The surface covered by this nanobody was a mostly helical patch on a MerR family transcriptional regulator from Bacillota, where exposed glutamates lay beside small polar and hydrophobic side chains. All structures and outcomes here were computed rather than measured, with each effect resting on how a predicted interface scored.

Target sequence: MSTIKEVSAESGISPYTLRYYEREGILPGVKRDPSGNRLYDEESLEWLNFILALRSTGMPLAKIKEYVDLYREGESTLKKRKQMMLEHKKKVEKDLAETYRYLEQINYKLALYDLQEKGAFLKLP

Starting nanobody: QVQLQESGGGLVQPGSSLRLSCAASGFLFTWYYMAWVRQAPGKGPEWVSSISRRGSKTWYATSVKGRFSISRDNPSKTLYLQMNSLRPEDSAVYYCARLKYSGFLIQIDYRGQGTQVTVSS

A model of the two together, with the target as the first chain:
């Protein structure tokens, strides 16, 4: 069993956020010692790692909670959970395309500055 | 600082047994999956076995399954590898390794200095 301090130190997640995940039903199965302090068993830590993996891809907490709720219903929701992941993939692909477009705009502007540094007479906005 | 120190290697005859130990320090031992990796001279590293945080799940390379047993003692922060029915092809430097999640993947982020196991008649 691990304490909230230990989990926070190793995961980099604040104790406030860990308590928030528990309260919102995002992180299930957190246990308590006789004094009421939170204890994390192996199952809770596996859930936390999975939640953090989803967070690292930009999945909103509301969607992560929906996924957790579906998972807890059992294997009958496997196709729905896969569909949620496919939808998230499309969102990430869309964001990637948008970010690449911004990069192209910046590169164009940098090329104009390169020309100006080489003595080209450009009027910059 | 993260430290992993292997011990228990040696020179033995085929069919013998050895028990490797790995003392861990400088990190929350129960947070990590642990593994054994071996490397024979002139060869690439080979994964041998892995174990979950509490030791409730274990995995083995096909070449060692049924002969090797991985275990851990979380209070003493120690990883073990029981090696039975040793063969000459088991000769290698054996490394204790810490496994870390990176997104959905799990990979080695630290390994120890290793302990030599030599199986020879």
């Amino acid at each position: 069993m691990s304490t909230i301090k230990e989990v926070s130190a190793e995961s980099g997640i604040s104790p406030y956020t860990l308590r928030y995940y528990e309260r919102e039903g995002i992180l299930p199965g957190v246990k308590r010692d006789p004094s009421g302090n939170r204890l994390y068993d192996e199952e809770s830590l596996e859930w936390l790692n999975f939640i953090l993996a989803l967070r690292s891809t930009g999945m909103p907490l509301a969607k992560i909670k929906e996924y957790v709720d579906l998972y807890r219903e059992g294997e009958s929701t496997l196709k729905k959970r896969k569909q949620m992941m496919l939808e998230h993939k499309k969102k990430v692909e869309k964001d990637l395309a948008e970010t690449y477009r911004y990069l192209e705009q910046i590169n164009y502007k940098l090329a104009l500055y390169d020309l100006q540094e080489k003595g080209a007479f450009l009027k910059l906005p | 600082q993260v430290q992993l120190q292997e011990s228990g290697g040696g020179l033995v005859q085929p069919g013998s047994s050895l028990r490797l130990s790995c003392a861990a320090s400088g990190f929350l031992f129960t947070w990590y999956y642990m593994a054994w990796v071996r490397q024979a001279p002139g060869k690439g590293p080979e994964w041998v076995s892995s174990i979950s945080r509490r030791g409730s799940k274990t995995w083995y390379a096909t070449s060692v399954k049924g002969r090797f047993s991985i275990s851990r003692d979380n209070p003493s922060k120690t990883l073990y590898l029981q090696m039975n029915s040793l063969r000459p092809e088991d000769s290698a430097v054996y490394y204790c390794a810490r496994l870390k999640y990176s997104g959905f993947l799990i990979q080695i982020d630290y390994r120890g200095q290793g302990t030599q196991v030599t199986v020879s008649s």

Numbering is sequential along each chain and follows no antibody scheme. Every swap was in the binder, and each step was compared with the working design, the best up to that point.

Step 1 was p.Trp31Asn + p.Ser56Asp. In CDR1, Trp31 had rested against target Val7, Glu10, Ser11, Leu45 and Leu48, while Ser56 in CDR2 hydrogen-bonded to target Glu42. The variant underperformed in silico and was dropped. It could not be placed reliably on the target, so contacts offered no explanation. Losing a large ring and putting an acid near Glu42 were both plausible costs.

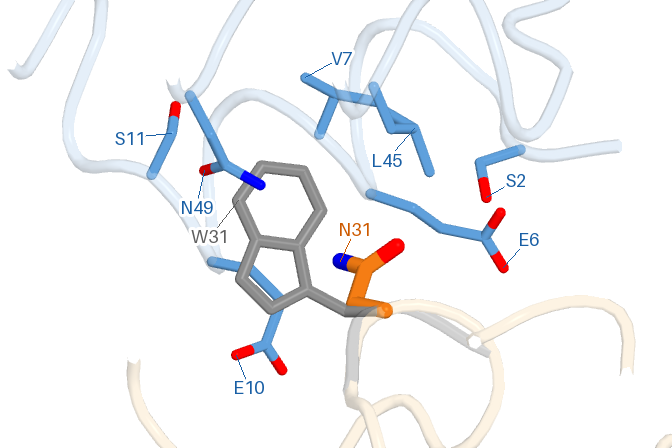
The p.Trp31Asn swap, laid onto the earlier design's pose near target Val7, Glu10, Ser11 and Leu45, with the old side chain gray, the new one orange and target residues blue. Dashes in these pictures mark polar contacts in a single prediction; the discussion ignores those that don't recur across predictions.

Step 2, p.Trp31Phe, replaced the same tryptophan on its own. The modelled interaction got stronger, and this became the working design. Phe31 still met target Val7, Glu10 and Ser11, though not the leucines in this model. Perhaps the smaller ring fitted more comfortably while keeping a flat, nonpolar face.

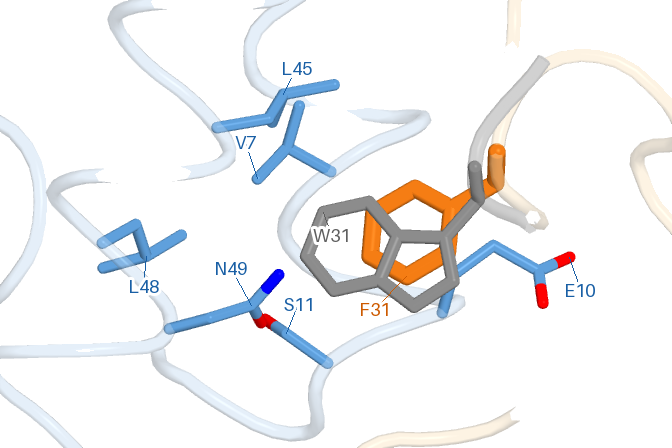
The p.Trp31Phe swap among target Val7, Glu10, Ser11, Leu45 and Leu48.

Step 3 moved to CDR3 with p.Phe104Leu, where the ring had lain against target Phe50, Ala53 and Leu54. The result was inferior by the score, so Phe104 stayed. Leucine reached target Ala53, Leu54 and Thr57 but missed Phe50, and binder Tyr101 traded its hydrogen bond with target Glu46 for contact with Phe50. Leucine probably covered this hydrophobic patch less well.

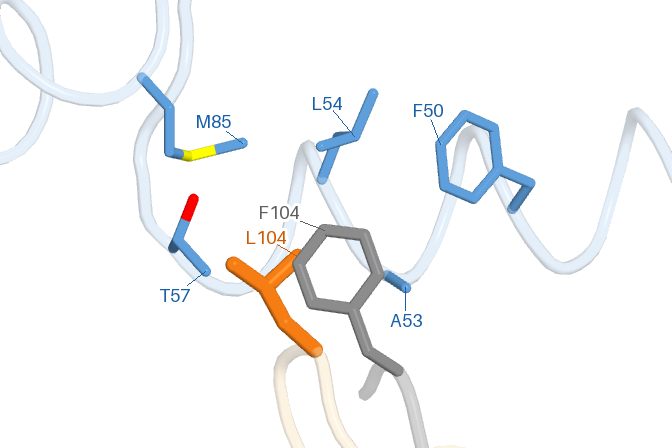
The p.Phe104Leu swap beside target Phe50, Ala53, Leu54 and Thr57.

Step 4 was p.Arg54Ala + p.Ile106Tyr. Arg54 in CDR2 had leaned on target Met1, and Ile106 in CDR3 had no consistent partner. The pair was predicted to be helpful and was carried forward. The Ala54 backbone hydrogen-bonded to target Glu42, Tyr106 took over from Tyr101 in bonding to target Glu46, and binder Phe104 extended to target Thr57. Trimming the arginine or adding the hydroxyl may have let the loops settle better, but neither swap was tested alone.

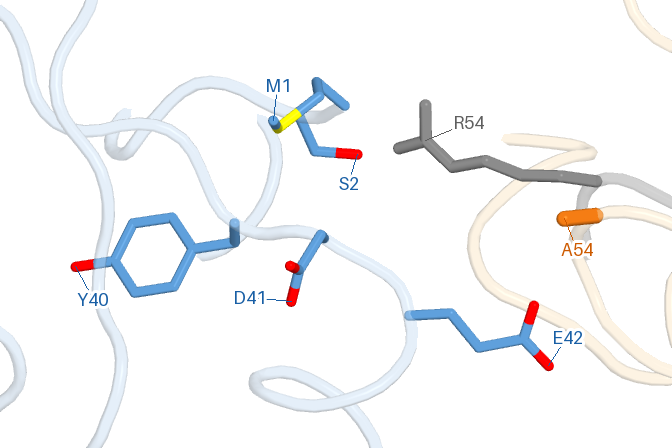
The p.Arg54Ala swap near target Met1, Ser2 and Glu42.

In step 5, p.Phe104Met replaced the ring now spanning target Phe50, Ala53, Leu54 and Thr57. The modelled interaction got much weaker, and the swap was discarded. Methionine held only Ala53 and Leu54, suggesting that a flexible hydrophobic chain was a poor substitute for a broad, rigid ring.

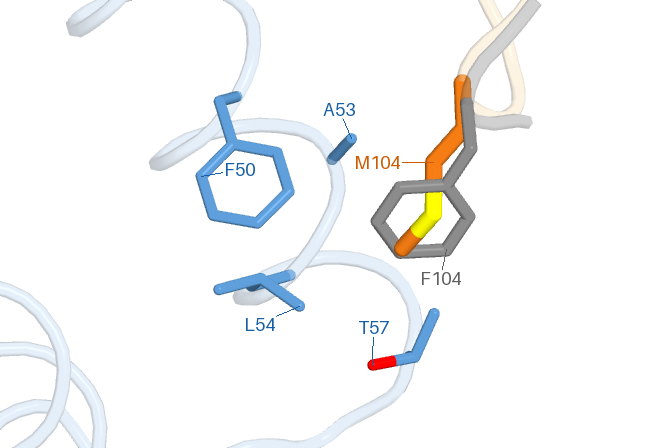
The p.Phe104Met swap facing target Phe50, Ala53, Leu54 and Thr57.

Step 6 combined p.Ser56Gly + p.Phe104Leu. Ser56 had no stable contact at this stage, while Phe104 sat on the same patch. This variant underperformed badly in silico and was set aside. Gly56 found no partner either, and Leu104 kept target Phe50, Ala53 and Leu54 but not Thr57. The missing ring was a likely contributor, although glycine might also have loosened CDR2.

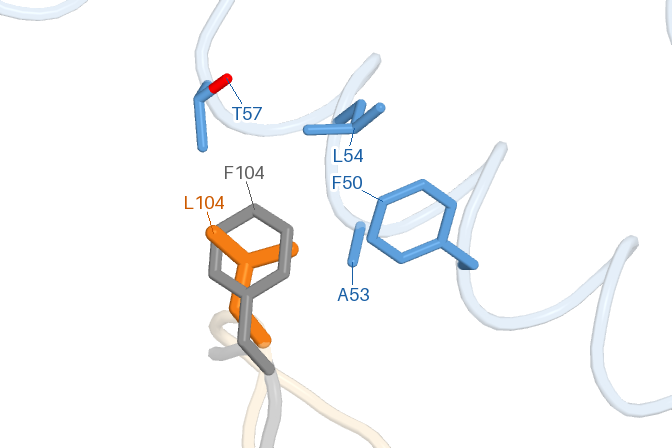
The p.Phe104Leu swap with target Phe50, Ala53, Leu54 and Thr57.

Step 7 was p.Phe31Val + p.Arg53Leu. Phe31 had been touching target Val7, Glu10, Ser11 and Leu45. Arg53 in CDR2 lay along target Glu42 and Leu45, with a backbone hydrogen bond to Glu42 and a salt bridge to Glu46. The pair was predicted to be harmful and was not kept. Val31 reached only Glu10 and Leu45, while Leu53 preserved the packing without the polar links. Either loss could have mattered, and a new salt bridge from binder Lys57 to target Glu46 apparently did not compensate.

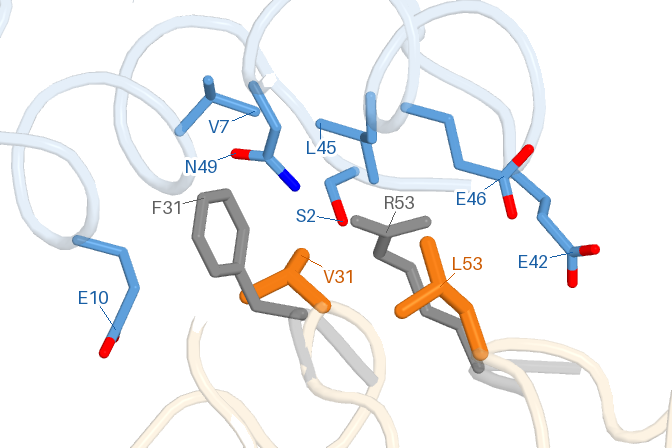
The p.Phe31Val + p.Arg53Leu swaps near target Val7, Glu10, Glu42, Leu45 and Glu46.

Step 8, p.Ser52Arg + p.Arg53His, changed that same salt-bridging arginine and its neighbour Ser52, which only grazed target Glu42. The variant outperformed the working design in silico and replaced it. Arg52 formed salt bridges with target Glu42 and Glu46, and His53 nestled against both. Binder Thr30 gained a hydrogen bond to target Ser2, while Tyr106 lost its bond to Glu46. The positive charge seemed better placed at position 52, though the gain belonged to the pair.

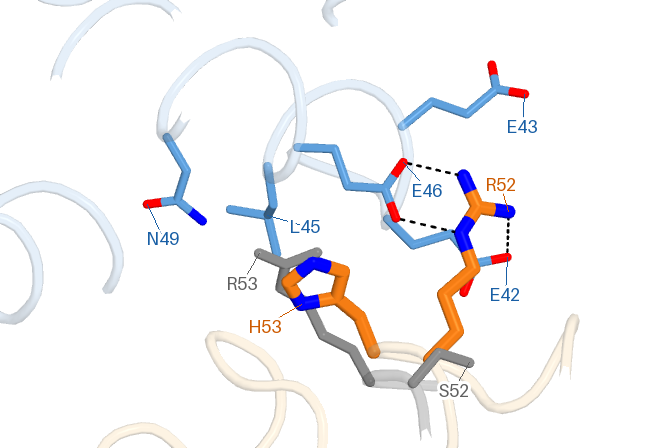
The p.Ser52Arg + p.Arg53His swaps beside target Glu42, Glu43, Leu45 and Glu46.

Step 9 applied p.Phe104Leu to this new background, in which the ring still covered target Phe50, Ala53, Leu54 and Thr57. It was far inferior by the score and was rejected. Leucine retained just Ala53 and Leu54, as methionine had, again pointing to the value of the ring's breadth.

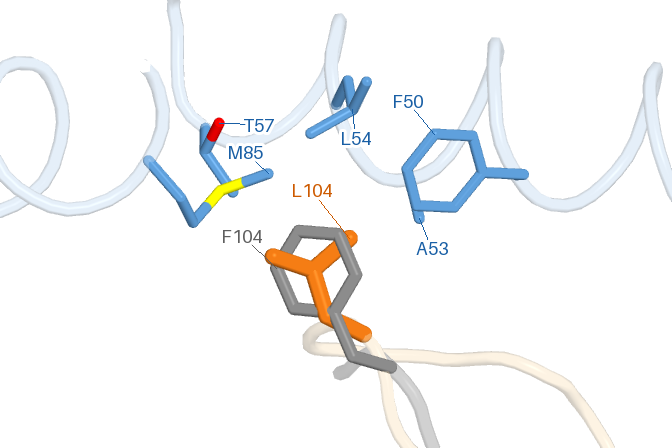
The p.Phe104Leu swap near target Phe50, Ala53, Leu54, Thr57 and Met85.

Step 10 was p.Ser56Asn + p.Tyr101Ile. Here Ser56 hydrogen-bonded to target Glu42, and Tyr101 in CDR3 lay across target Asn49, Phe50 and Ala53. The modelled interaction weakened sharply, so neither swap survived. Asn56 had no lasting contact, and Ile101 touched only Ala53. The branched isoleucine probably could not cover the helix as tyrosine had, but the lost hydrogen bond may have counted too.

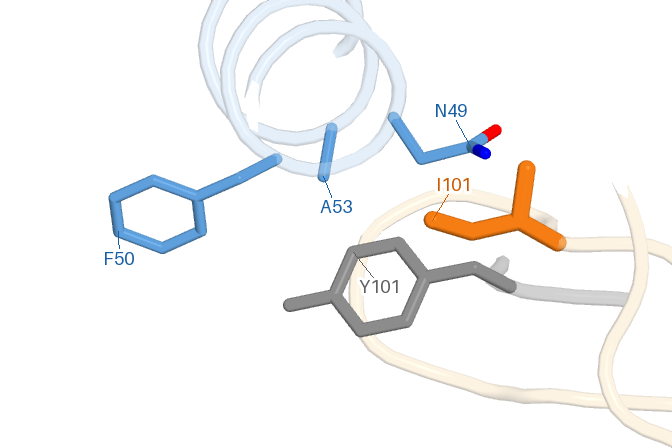
The p.Tyr101Ile swap against target Asn49, Phe50 and Ala53.

Step 11 paired p.Tyr32Arg + p.Arg52Ala. Tyr32 in CDR1 had pressed against target Glu10 and hydrogen-bonded to it, while Arg52 bridged target Glu42 and Glu46. The combination was predicted to be very harmful and was dropped. Arg32 made a salt bridge with Glu10, but Ala52 scarcely reached Glu42. The new charge pair seemingly could not repay the loss of the Arg52 bridges and the tyrosine packing.

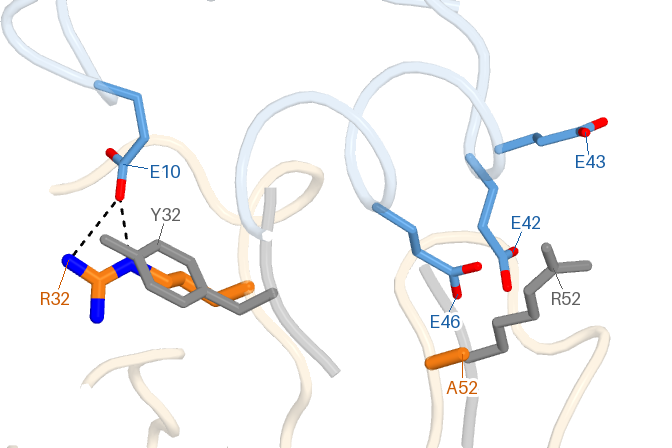
The p.Tyr32Arg + p.Arg52Ala swaps with target Glu10, Glu42, Glu43 and Glu46.

Step 12, p.Tyr32Trp + p.Tyr101Gln, replaced the tyrosine on target Glu10 and the one over target Asn49, Phe50 and Ala53. In silico it underperformed by a wide margin, leaving the working design unchanged. Trp32 reproduced the old contacts, whereas Gln101 engaged only Asn49, touching it and hydrogen-bonding to its backbone. That made position 101 the likelier cause, without clearing the bulkier tryptophan.

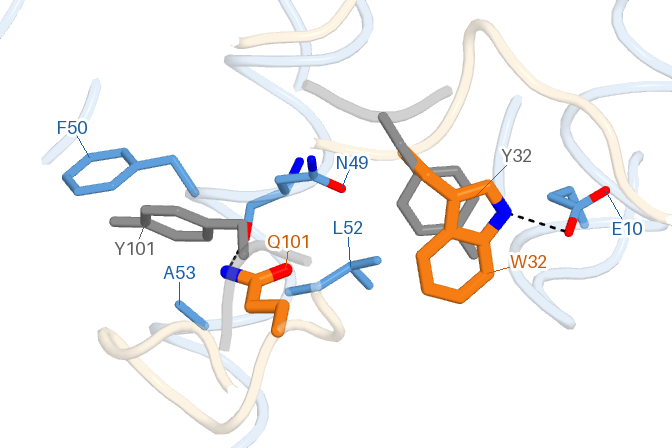
The p.Tyr32Trp + p.Tyr101Gln swaps near target Glu10, Asn49, Phe50 and Ala53.

Step 13 was p.Phe31Leu + p.Tyr101Pro. Phe31 now contacted target Glu10, Ser11, Leu45 and Asn49, and Tyr101 still covered Asn49, Phe50 and Ala53. The modelled interaction became far weaker, and both swaps were discarded. Leu31 met target Val7, Glu10 and Leu45, Pro101 kept only Asn49, and binder Phe104 slipped off target Thr57. Besides the loss of both aromatic rings, proline may have distorted CDR3.

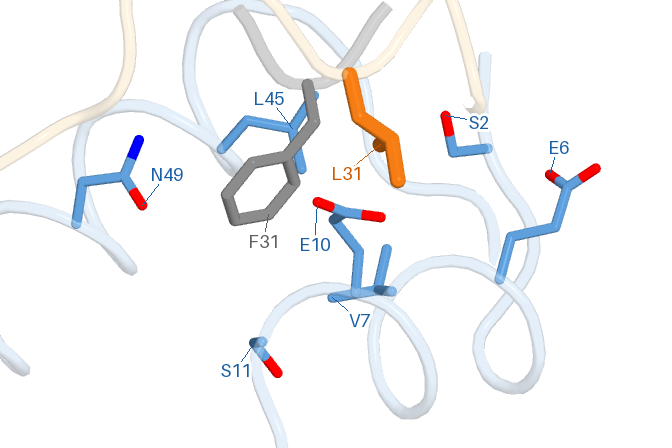
The p.Phe31Leu swap among target Val7, Glu10, Ser11, Leu45 and Asn49.

Step 14 was p.His53Gln + p.Tyr106Asp. His53 had rested on target Glu42 and Glu46, while Tyr106 merely brushed Glu46. The pair was predicted to be harmless, scoring about the same, and was not adopted. Gln53 stayed on Glu42, Asp106 had no regular partner, and several CDR3 contacts shifted. Neither original side chain appeared essential, although opposing effects could have cancelled.

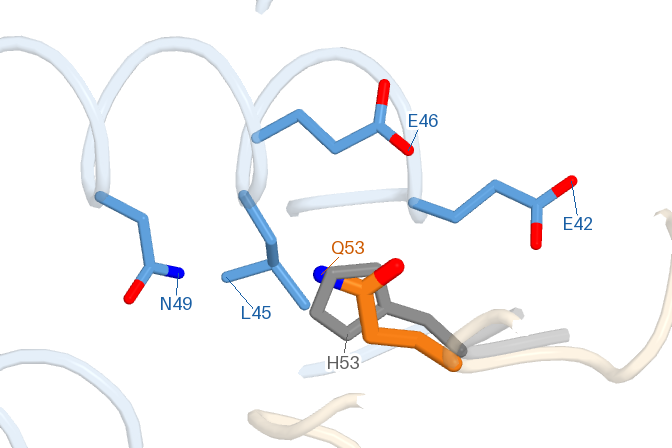
The p.His53Gln swap beside target Glu42, Leu45, Glu46 and Asn49.

Step 15, p.Phe31His + p.Phe104Tyr, altered the ring on target Glu10, Ser11, Leu45 and Asn49 and the ring on target Phe50, Ala53, Leu54 and Thr57. The variant was greatly inferior by the score and was not kept. No trustworthy pose emerged to explain why. One possibility was that polar groups were costly to bury at one or both sites.

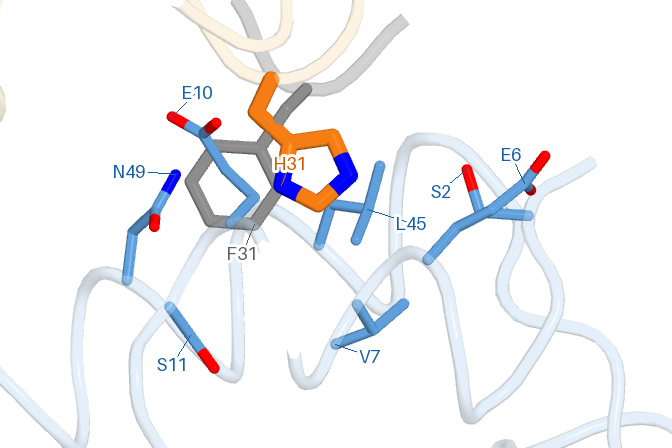
The p.Phe31His swap near target Val7, Glu10, Ser11, Leu45 and Asn49.

The best design overall came from step 8 and carried p.Trp31Phe + p.Ser52Arg + p.Arg53His + p.Arg54Ala + p.Ile106Tyr. It far outperformed the start in silico, and its interface was predicted with moderate confidence.

Final nanobody: QVQLQESGGGLVQPGSSLRLSCAASGFLFTFYYMAWVRQAPGKGPEWVSSIRHAGSKTWYATSVKGRFSISRDNPSKTLYLQMNSLRPEDSAVYYCARLKYSGFLYQIDYRGQGTQVTVSS

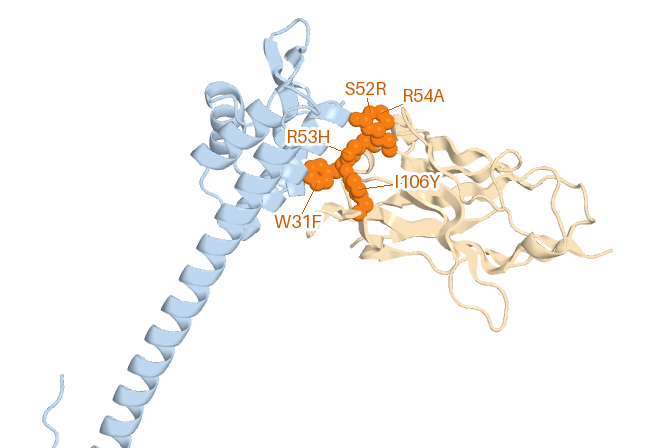
The whole final complex, with the target pale blue, the binder pale orange and side chains that differ from the start as orange spheres.

Taken together, the predictions favored a binder with aromatic contacts from CDR1 and CDR3 and a positive charge in CDR2. The clearest preference was for phenylalanine at binder position 104, over target Phe50, Ala53, Leu54 and Thr57. Phenylalanine was also preferred to tryptophan at position 31, near target Glu10, Ser11 and Leu45. Paired swaps gave less direct support for tyrosine at 101, across target Asn49, Phe50 and Ala53, and for arginine at 52, between target Glu42 and Glu46. Binder Tyr32, Tyr33 and Ser56 added modelled hydrogen bonds to target Glu10, Glu46 and Glu42 respectively, while positions 53 and 106 looked more tolerant once Arg52 was present. The predictions argued against aliphatic side chains at 104, and against combinations that removed Arg52, took the aromatic ring from 31 or 101, or made both phenylalanines more polar.